# Design review: a nanobody against coenzyme PQQ synthesis protein D

The binder covers a patch of strands, loops and a helix end on coenzyme PQQ synthesis protein D from Pelotomaculum. It is a largely polar surface, with acidic and basic side chains around a tyrosine. All structures and binding outcomes here are computed, not measured.

Target sequence: MKPDSRYALRAGTRFRHEDFGGIVYQRDADRLHIIRSRLAVRLLTLAGTGTVNEIAAGLAAGSSNEKAVRDRVLEALCRLEELGIIYEIQHLDNAAEGAGMPDLADHRQV

Starting nanobody: QVQLVESGGGLVQVGGSLRLSCVVSGSTFSPAIIGWYRQAPGKRREMVADINGRGNTMYAGSVKGRFTISRDNAKKTSYLQMNNVKPEDTGVYYCRLENGKVYWGQGTQVTVSS

This is the structural model for those sequences.
């Protein structure tokens, strides 16, 4: 996933926070995922709030090893993408095609 | 003006093979999720398969091992290879694109006959 891209939850994806991380359900695929990483579930909450780089920078802010935090964020996003939970949001190459917001984060449920 | 055009549907004998195609226009294709759904009469539309921009695939349990989804990013096209088809595979097959929004094709009929 490119650092200057954004990401979204796949439509019909619901998730819930748990002490161990969270539970993700995808109705269309009839798939349930148990996510044992609080960072990964935090990244689902942050979907659509910024680019990958901006989100990683915000989470790494003030850490003693910002590169290590950024690497963990990128790795978690890659795993979520492999599971089909998130995807990279389209670049807007043409103003006519981008007339509305392509990512309506309102599809998420907690 | 995103358009999805399915083709390749028709009549196929039980145990036979069929290849569906979906050509996408008016959208950036490479990062999008593209997939196939189907609907039999009197049933809900169900997911068959999809493939993301990295090539990761997901299949319904009922088609796993028999169907293969693929994509050609240069042609903005998705393919569904249907092998060893069964009567329960009969239905209208819809192409679905998710790229910020969800877009549907008009569907192509697949009929499995004995």
């Amino acid at each position: 996933m490119k650092p200057d891209s954004r990401y979204a939850l796949r439509a019909g994806t619901r998730f819930r926070h748990e002490d161990f991380g969270g539970i993700v359900y995808q109705r269309d695929a009839d798939r349930l995922h148990i996510i044992r990483s609080r960072l990964a579930v935090r990244l689902l909450t942050l979907a659509g709030t910024g680019t990958v780089n901006e989100i990683a920078a915000g989470l790494a802010a003030g850490s003693s090893n910002e590169k290590a935090v950024r690497d963990r964020v990128l790795e978690a996003l890659c795993r979520l993408e492999e599971l089909g939970i998130i995807y990279e949001i389209q670049h807007l190459d043409n103003a006519a095609e981008g007339a509305g917001m392509p990512d309506l984060a309102d599809h998420r449920q907690v | 003006q995103v358009q999805l055009v399915e083709s390749g549907g028709g009549l196929v004998q039980v145990g036979g093979s069929l290849r569906l195609s979906c050509v996408v226009s008016g959208s950036t294709f490479s990062p999008a999720i593209i997939g196939w759904y189907r609907q039999a009469p009197g049933k809900r539309r169900e997911m068959v398969a999809d493939i993301n921009g990295r090539g990761n695939t997901m299949y319904a349990g009922s088609v796993k091992g028999r169907f293969t989804i693929s994509r050609d990013n240069a042609k903005k096209t998705s393919y569904l290879q249907m092998n060893n088809v069964k009567p329960e595979d009969t239905g209208v097959y819809y192409c679905r694109l998710e790229n910020g929004k969800v877009y549907w094709g008009q569907g192509t009929q697949v009929t499995v006959s004995s």

Numbering is sequential along each chain and follows no antibody scheme. At the start, the binder's CDR1 loop touches target R10, Y87 and Q90, while CDR2 meets target R10, R31, E81 and E82. CDR3 reaches target R10, A11, D28, Y87 and Q90, and the framework rests on target D28 and A29. Each mutant is made from, and compared with, the best design so far, called the parent.

## The surface around target R10 and Y87

The first mutant is I33R/R54V/N56Y. Binder I33 lies against target R10 and Y87, binder R54 forms a salt bridge with target E81, and binder N56 touches target E82. The way I read the prediction, this is a large loss for binding. No reliable pose emerges. Placing a positive charge beside target R10 while removing a salt bridge could explain it.

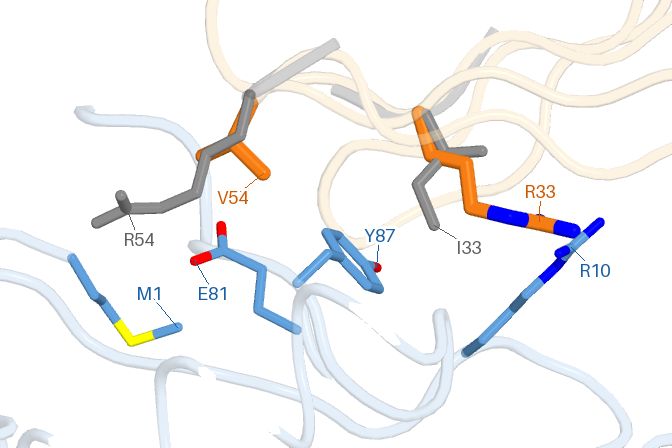
I33R and R54V on the parent's pose near target R10, E81 and Y87, with old side chains gray, new ones orange and target residues blue. Here and below, any dashes link polar atoms that lie close in one sampled model; the text goes by what most predictions agree on, which may be fewer bonds.

Y59R/G100A changes two residues whose backbones hydrogen-bond to target R31 and Y87, respectively. This mutant is predicted to be a far worse binder than the parent. The pose shifts: binder R59 keeps its bond, while A100 trades its own for contact with target P102. Repulsion between the new arginine and target R31 may contribute.

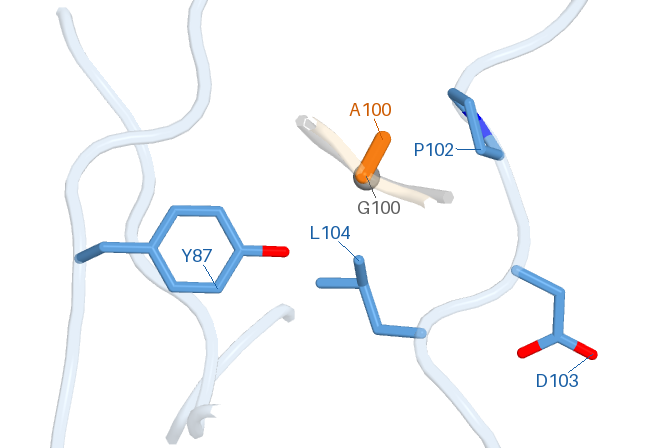
G100A beside target Y87 and P102.

I33Y/N99H replaces the isoleucine on target R10 and Y87, along with a CDR3 asparagine that hydrogen-bonds to target Q90. Against the parent, it wins on predicted affinity and is carried forward. In a shifted pose, binder Y33 keeps both neighbours, and H99 touches target I89 and bonds to the target's Q90 backbone. Binder E98 and R44 gain salt bridges to target R10 and D30, respectively, while binder T28, N52 and N56 lose contacts. An aromatic ring plausibly suits the flat arginine and tyrosine side chains, though either replacement could be responsible.

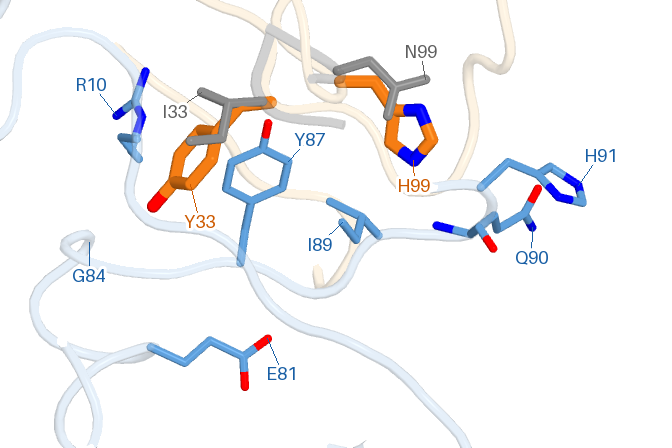
I33Y and N99H among target R10, Y87, I89 and Q90.

Consider P31G/H99N, where binder P31 rests on target Q90 and binder H99 engages target I89 and Q90. Modelled affinity is neither clearly raised nor lowered, so the parent stays. The glycine grazes target Y87 and E88, and the asparagine finds target L92. This edge seems able to exchange one contact for another.

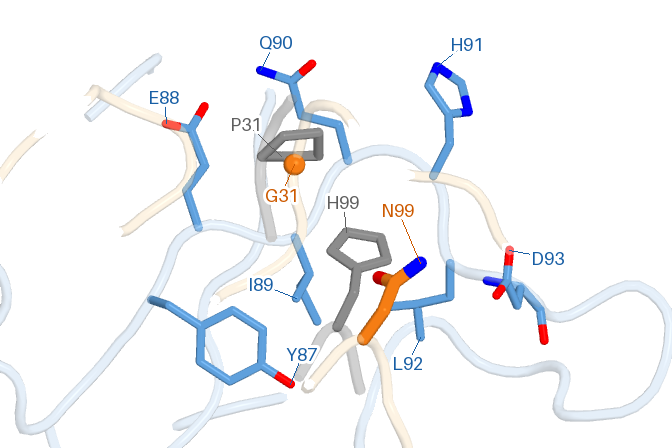
P31G and H99N near target Y87, E88, Q90 and L92.

D50E/N52F alters two CDR2 residues, the first salt-bridged to target R10 and the second just reaching target E81. The predicted interaction loses much of its strength. Binder E50 pairs with target R10 and R31, and the phenylalanine meets target G84, but the pose shifts and contacts with target I89 and Q90 disappear. The larger side chains may gain local contacts at the expense of the overall fit.

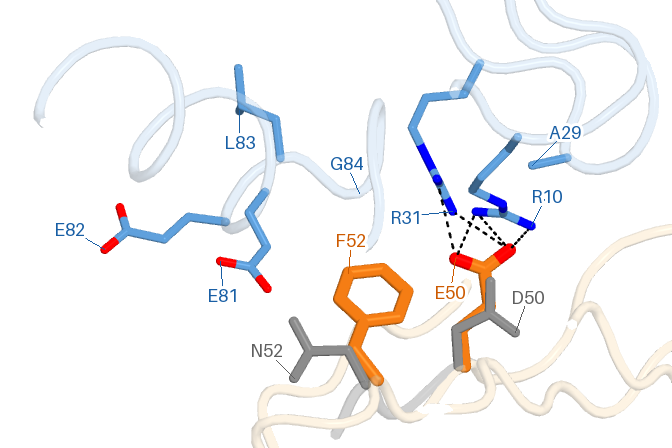
D50E and N52F with target R10, R31 and G84.

In R54M/E98D, the original arginine pairs with target E81 and E88. The original glutamate, in CDR3, forms a salt bridge to target R10 and hydrogen bonds to target Y87 and the A11 backbone. These replacements are predicted to leave a much poorer binder, with no dependable pose. Methionine cannot form salt bridges, and aspartate may be too short to reach all three partners.

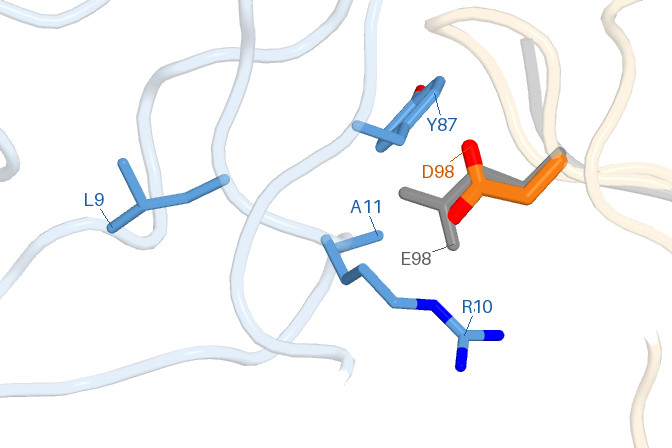
E98D on the parent's pose beside target R10, A11 and Y87.

Y33N/Y59F changes the ring lying on target R10 and Y87 and the tyrosine whose backbone bonds to target R31. As I see it, this is a loss for predicted binding. Both positions keep those contacts, but the pose shifts and binder R44 parts from target D30. Asparagine probably offers less packing surface, although the hydroxyl lost at position 59 may also matter.

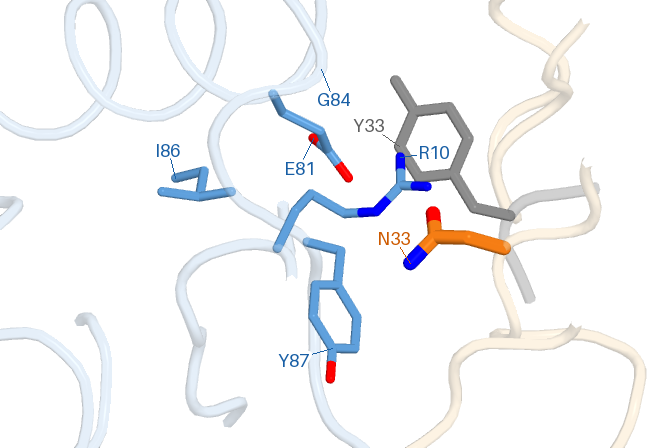
Y33N against target R10 and Y87.

## The target helix and neighbouring loops

S30G/M58I replaces a CDR1 serine with no lasting target contact and a CDR2 methionine that brushes target R10, R31, L83 and G84. The mutant is computed to bind better and becomes the parent. Binder G30 stays clear of the target, while I58 lightly touches target R31 and E82 through G84. The contacts do not explain the gain. The bridge from binder R44 to target D30 is lost here too, so it appears dispensable.

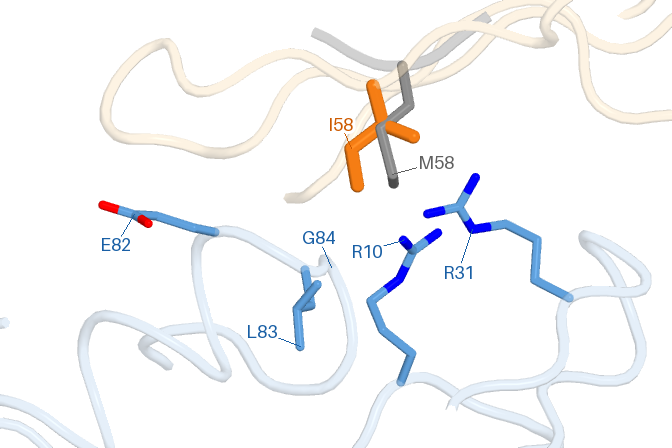
M58I near target R31, E82, L83 and G84.

D50N/R54S/Y59R changes the salt-bridge partners of target R10 and E81, plus a tyrosine now only skimming target R31. Against the parent, it loses heavily on predicted affinity and has no well-defined placement. Neutralizing two charge pairs at once is a likely cause.

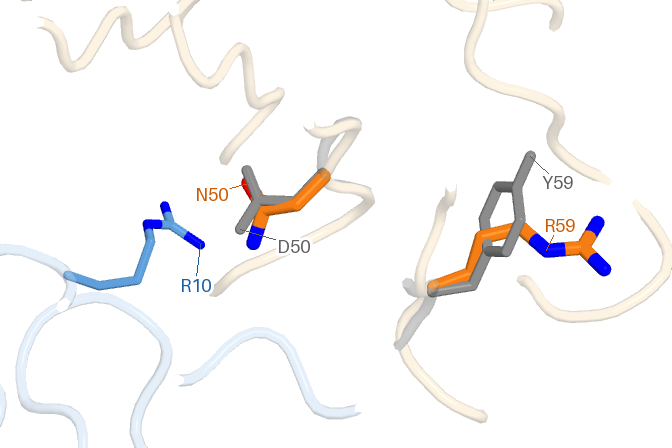
D50N and Y59R on the parent's pose, with target R10.

Consider Y33R/G53S, which replaces the ring on target R10 and Y87 and a CDR2 glycine with no regular partner. Expected affinity is sharply lowered, and the pose is uncertain. Both mutants with arginine at position 33 fare this way, consistent with repulsion from target R10, though neither tests it alone.

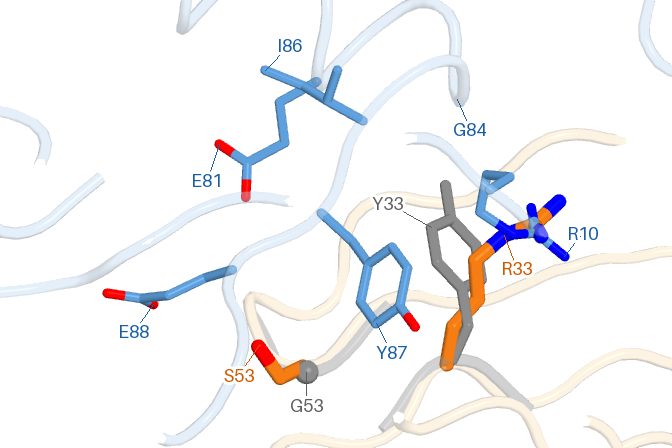
Y33R and G53S on the parent's pose near target R10, E81 and Y87.

In N56S/H99N, the original asparagine grazes target E81 and E82, and the histidine bonds to the backbone of target Q90. The modelled interaction is far weaker than the parent's. Neither new residue holds a contact, and the shifted pose brings the framework against target D30 and R31. Since H99N is tolerated alongside P31G in an earlier parent, the cost may depend on context or come from N56S.

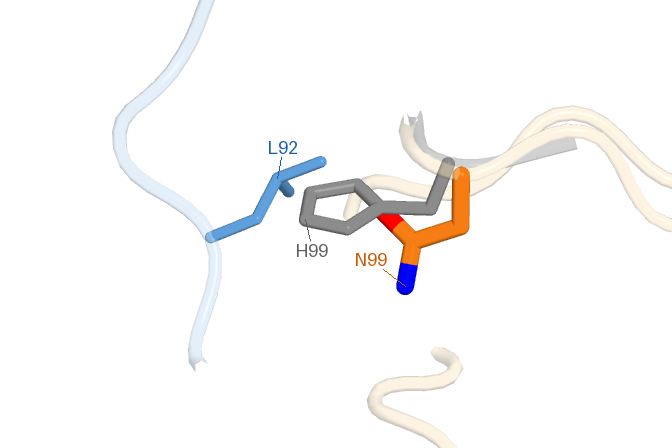
H99N near target L92, with the parent laid onto the new pose.

## CDR3 and the target's C-terminal stretch

H99L/K101N/V102Y changes that same histidine and two CDR3 residues that lightly touch target M101 and A11, respectively. It is predicted to leave a far poorer binder, without a trustworthy pose. Leucine cannot make a side-chain hydrogen bond to target Q90, and tyrosine may crowd target A11, but the effects cannot be separated.

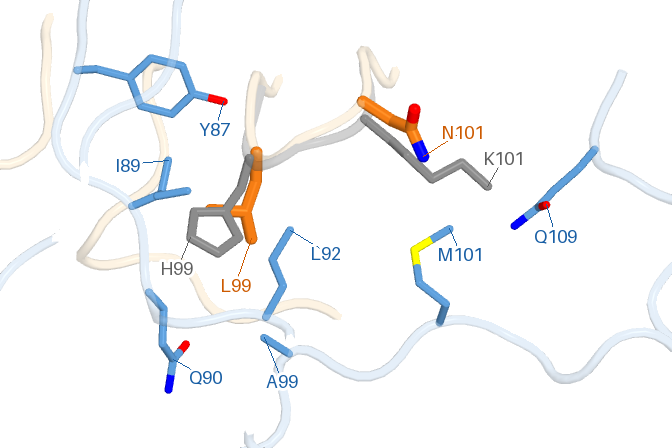
H99L and K101N on the parent's pose near target I89, Q90 and M101.

Y33I/D50S/G100R replaces the ring on target R10 and Y87, the aspartate paired with target R10, and the glycine bonded to target Y87. To my eye, it is roughly a non-event for predicted binding strength, and the parent stays. The pose, however, is different: binder I33 touches target G48, binder S50 bonds to the backbone of target T49, and the arginine has no stable partner. The tie therefore does not show that the original interface tolerates these replacements.

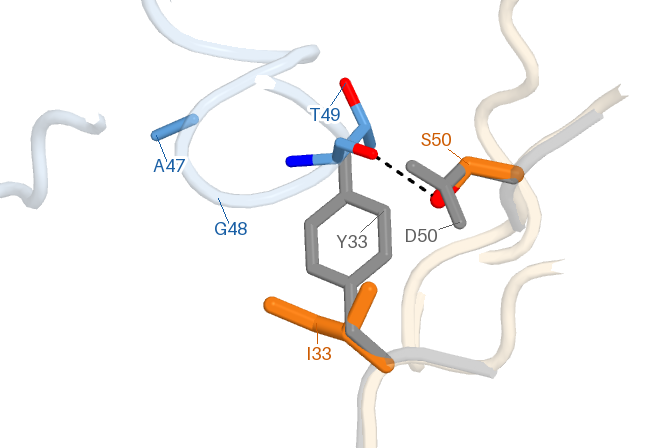
Y33I and D50S near target A47, G48 and T49, with the parent laid onto the new pose.

P31K/I34M/G100L changes a proline that skims target Y87 and E88, an isoleucine with no persistent target contact, and the glycine bonded to target Y87. This mutant is a better binder in the prediction and becomes the parent. Binder K31 forms a salt bridge with target E88 and leans on target Q90. Binder L100 keeps the backbone bond and adds packing against target I89 and P102, while binder M34 stays off the target. The new charge pair and hydrophobic contact may both help.

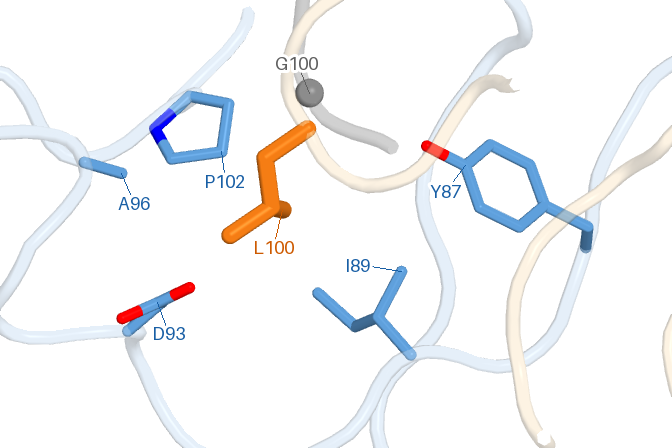
G100L among target Y87, I89 and P102.

## The charge pairs across the interface

K31R/D50W/V102I replaces the partners of target E88 and R10 and the valine just reaching target A11. Against the parent, it loses badly on computed affinity, and no clear pose results. Tryptophan is the main suspect, since it puts a bulky neutral ring where a small acid meets target R10.

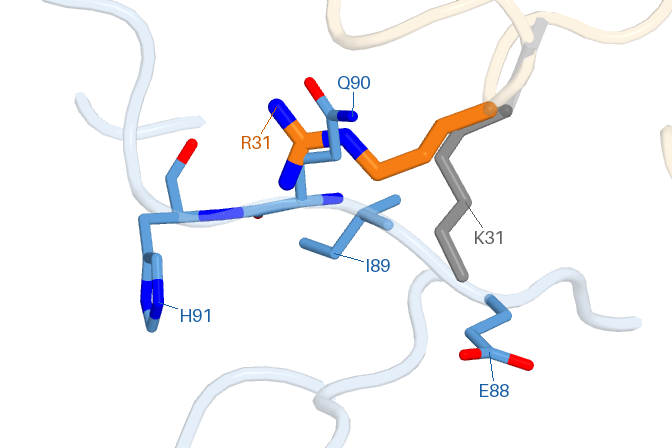
K31R on the parent's pose beside target E88 and Q90.

Consider R54Y/R96E/L100G. Binder R54 pairs with target E81, binder R96 pairs with target D28 while sitting close to target R10, and binder L100 covers target I89 and P102. Predicted affinity is greatly lowered, with no reliable placement. Glutamate might ease repulsion from target R10, but it would face the acidic D28, and the other replacements remove a salt bridge and packing.

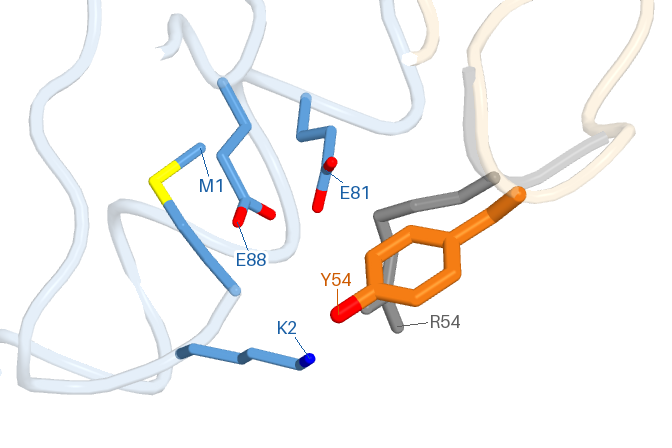
R54Y on the parent's pose near target E81 and E88.

D50M/H99R changes the residues bonded to target R10 and the target's Q90 backbone. The computed interaction loses a great deal of strength, and its geometry is unresolved. Methionine cannot balance the charge of target R10, which may account for the loss, and arginine may fit poorly in the histidine's place.

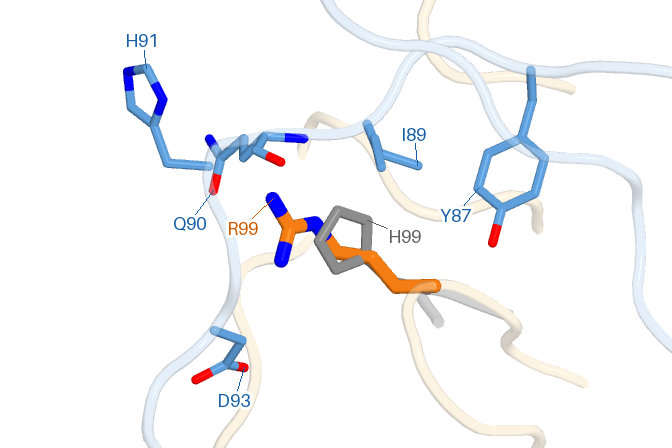
H99R on the parent's pose near target I89, Q90 and D93.

R54E/I58L replaces the partner of target E81 and the isoleucine now resting on target R31. It is predicted to leave a much poorer binder, with no settled pose. Turning a salt bridge into two facing acids is the likelier cause, though leucine's different branching is not tested separately.

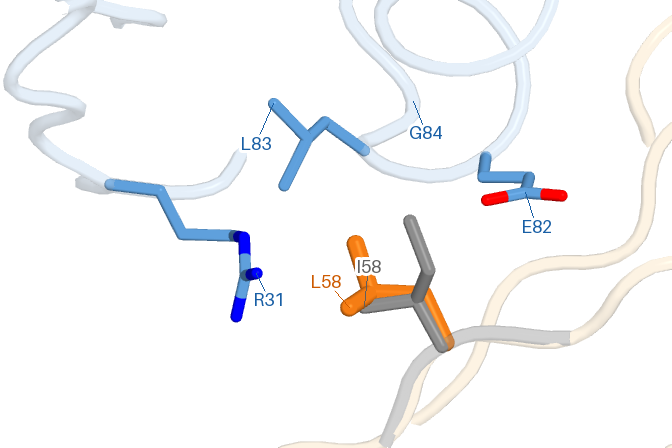
I58L on the parent's pose beside target R31 and L83.

K31R/Y33S changes the lysine on target E88 and Q90 and the tyrosine on target R10 and Y87. The way I see it, this is a large loss for predicted binding, and no convincing pose remains. Serine gives up most of the ring's packing surface. Arginine keeps the charge, but it appears only in heavily weakened mutants and cannot be assumed harmless.

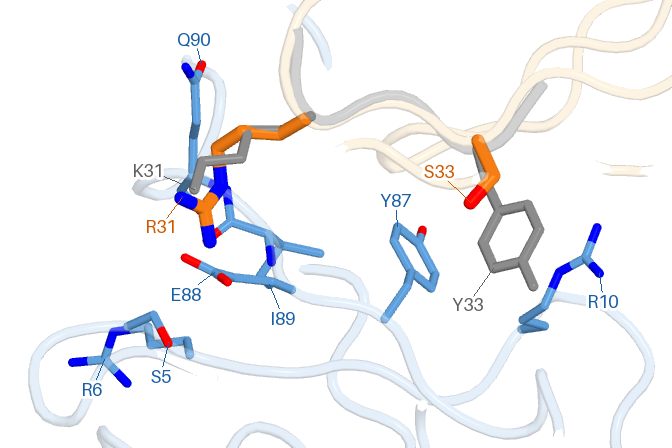
K31R and Y33S on the parent's pose near target R10, Y87, E88 and Q90.

## The interface as a whole

The best design carries S30G/P31K/I33Y/I34M/M58I/N99H/G100L. It is predicted to bind far better than the starting nanobody, and its interface is modelled with confidence.

Final sequence: QVQLVESGGGLVQVGGSLRLSCVVSGSTFGKAYMGWYRQAPGKRREMVADINGRGNTIYAGSVKGRFTISRDNAKKTSYLQMNNVKPEDTGVYYCRLEHLKVYWGQGTQVTVSS

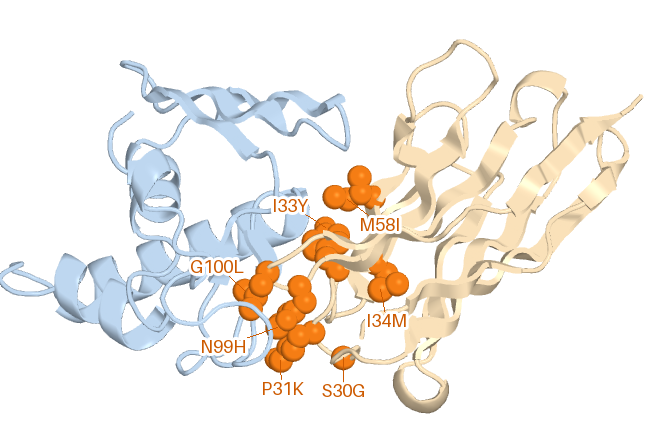
The final complex, with the target pale blue, the binder pale orange and side chains that differ from the start as orange spheres.

The predictions favor a binder built around target R10 and Y87, with tyrosine at binder position 33 lying against both and the acids D50 and E98 pairing with the arginine. Around this centre they favor positive side chains facing the target's acids: binder K31, R54 and R96 opposite target E88, E81 and D28, respectively. In CDR3, the favored combination is H99 bonding to the backbone of target Q90 and a hydrophobic L100 against target I89 and P102. Binder Y37, M47 and I58 add packing on target D28, A29 and R31.

The predictions argue against arginine or a small polar residue at binder position 33, against removing or reversing the charge at 54, and against neutralizing or enlarging D50 if this pose is to be kept. Even the conservative D50E, E98D and K31R occur in mutants with large predicted losses, so length and shape may matter alongside charge. Every mutant combines replacements, so these preferences remain inferences, best supported at positions 33, 50 and 54, where several mutants point the same way.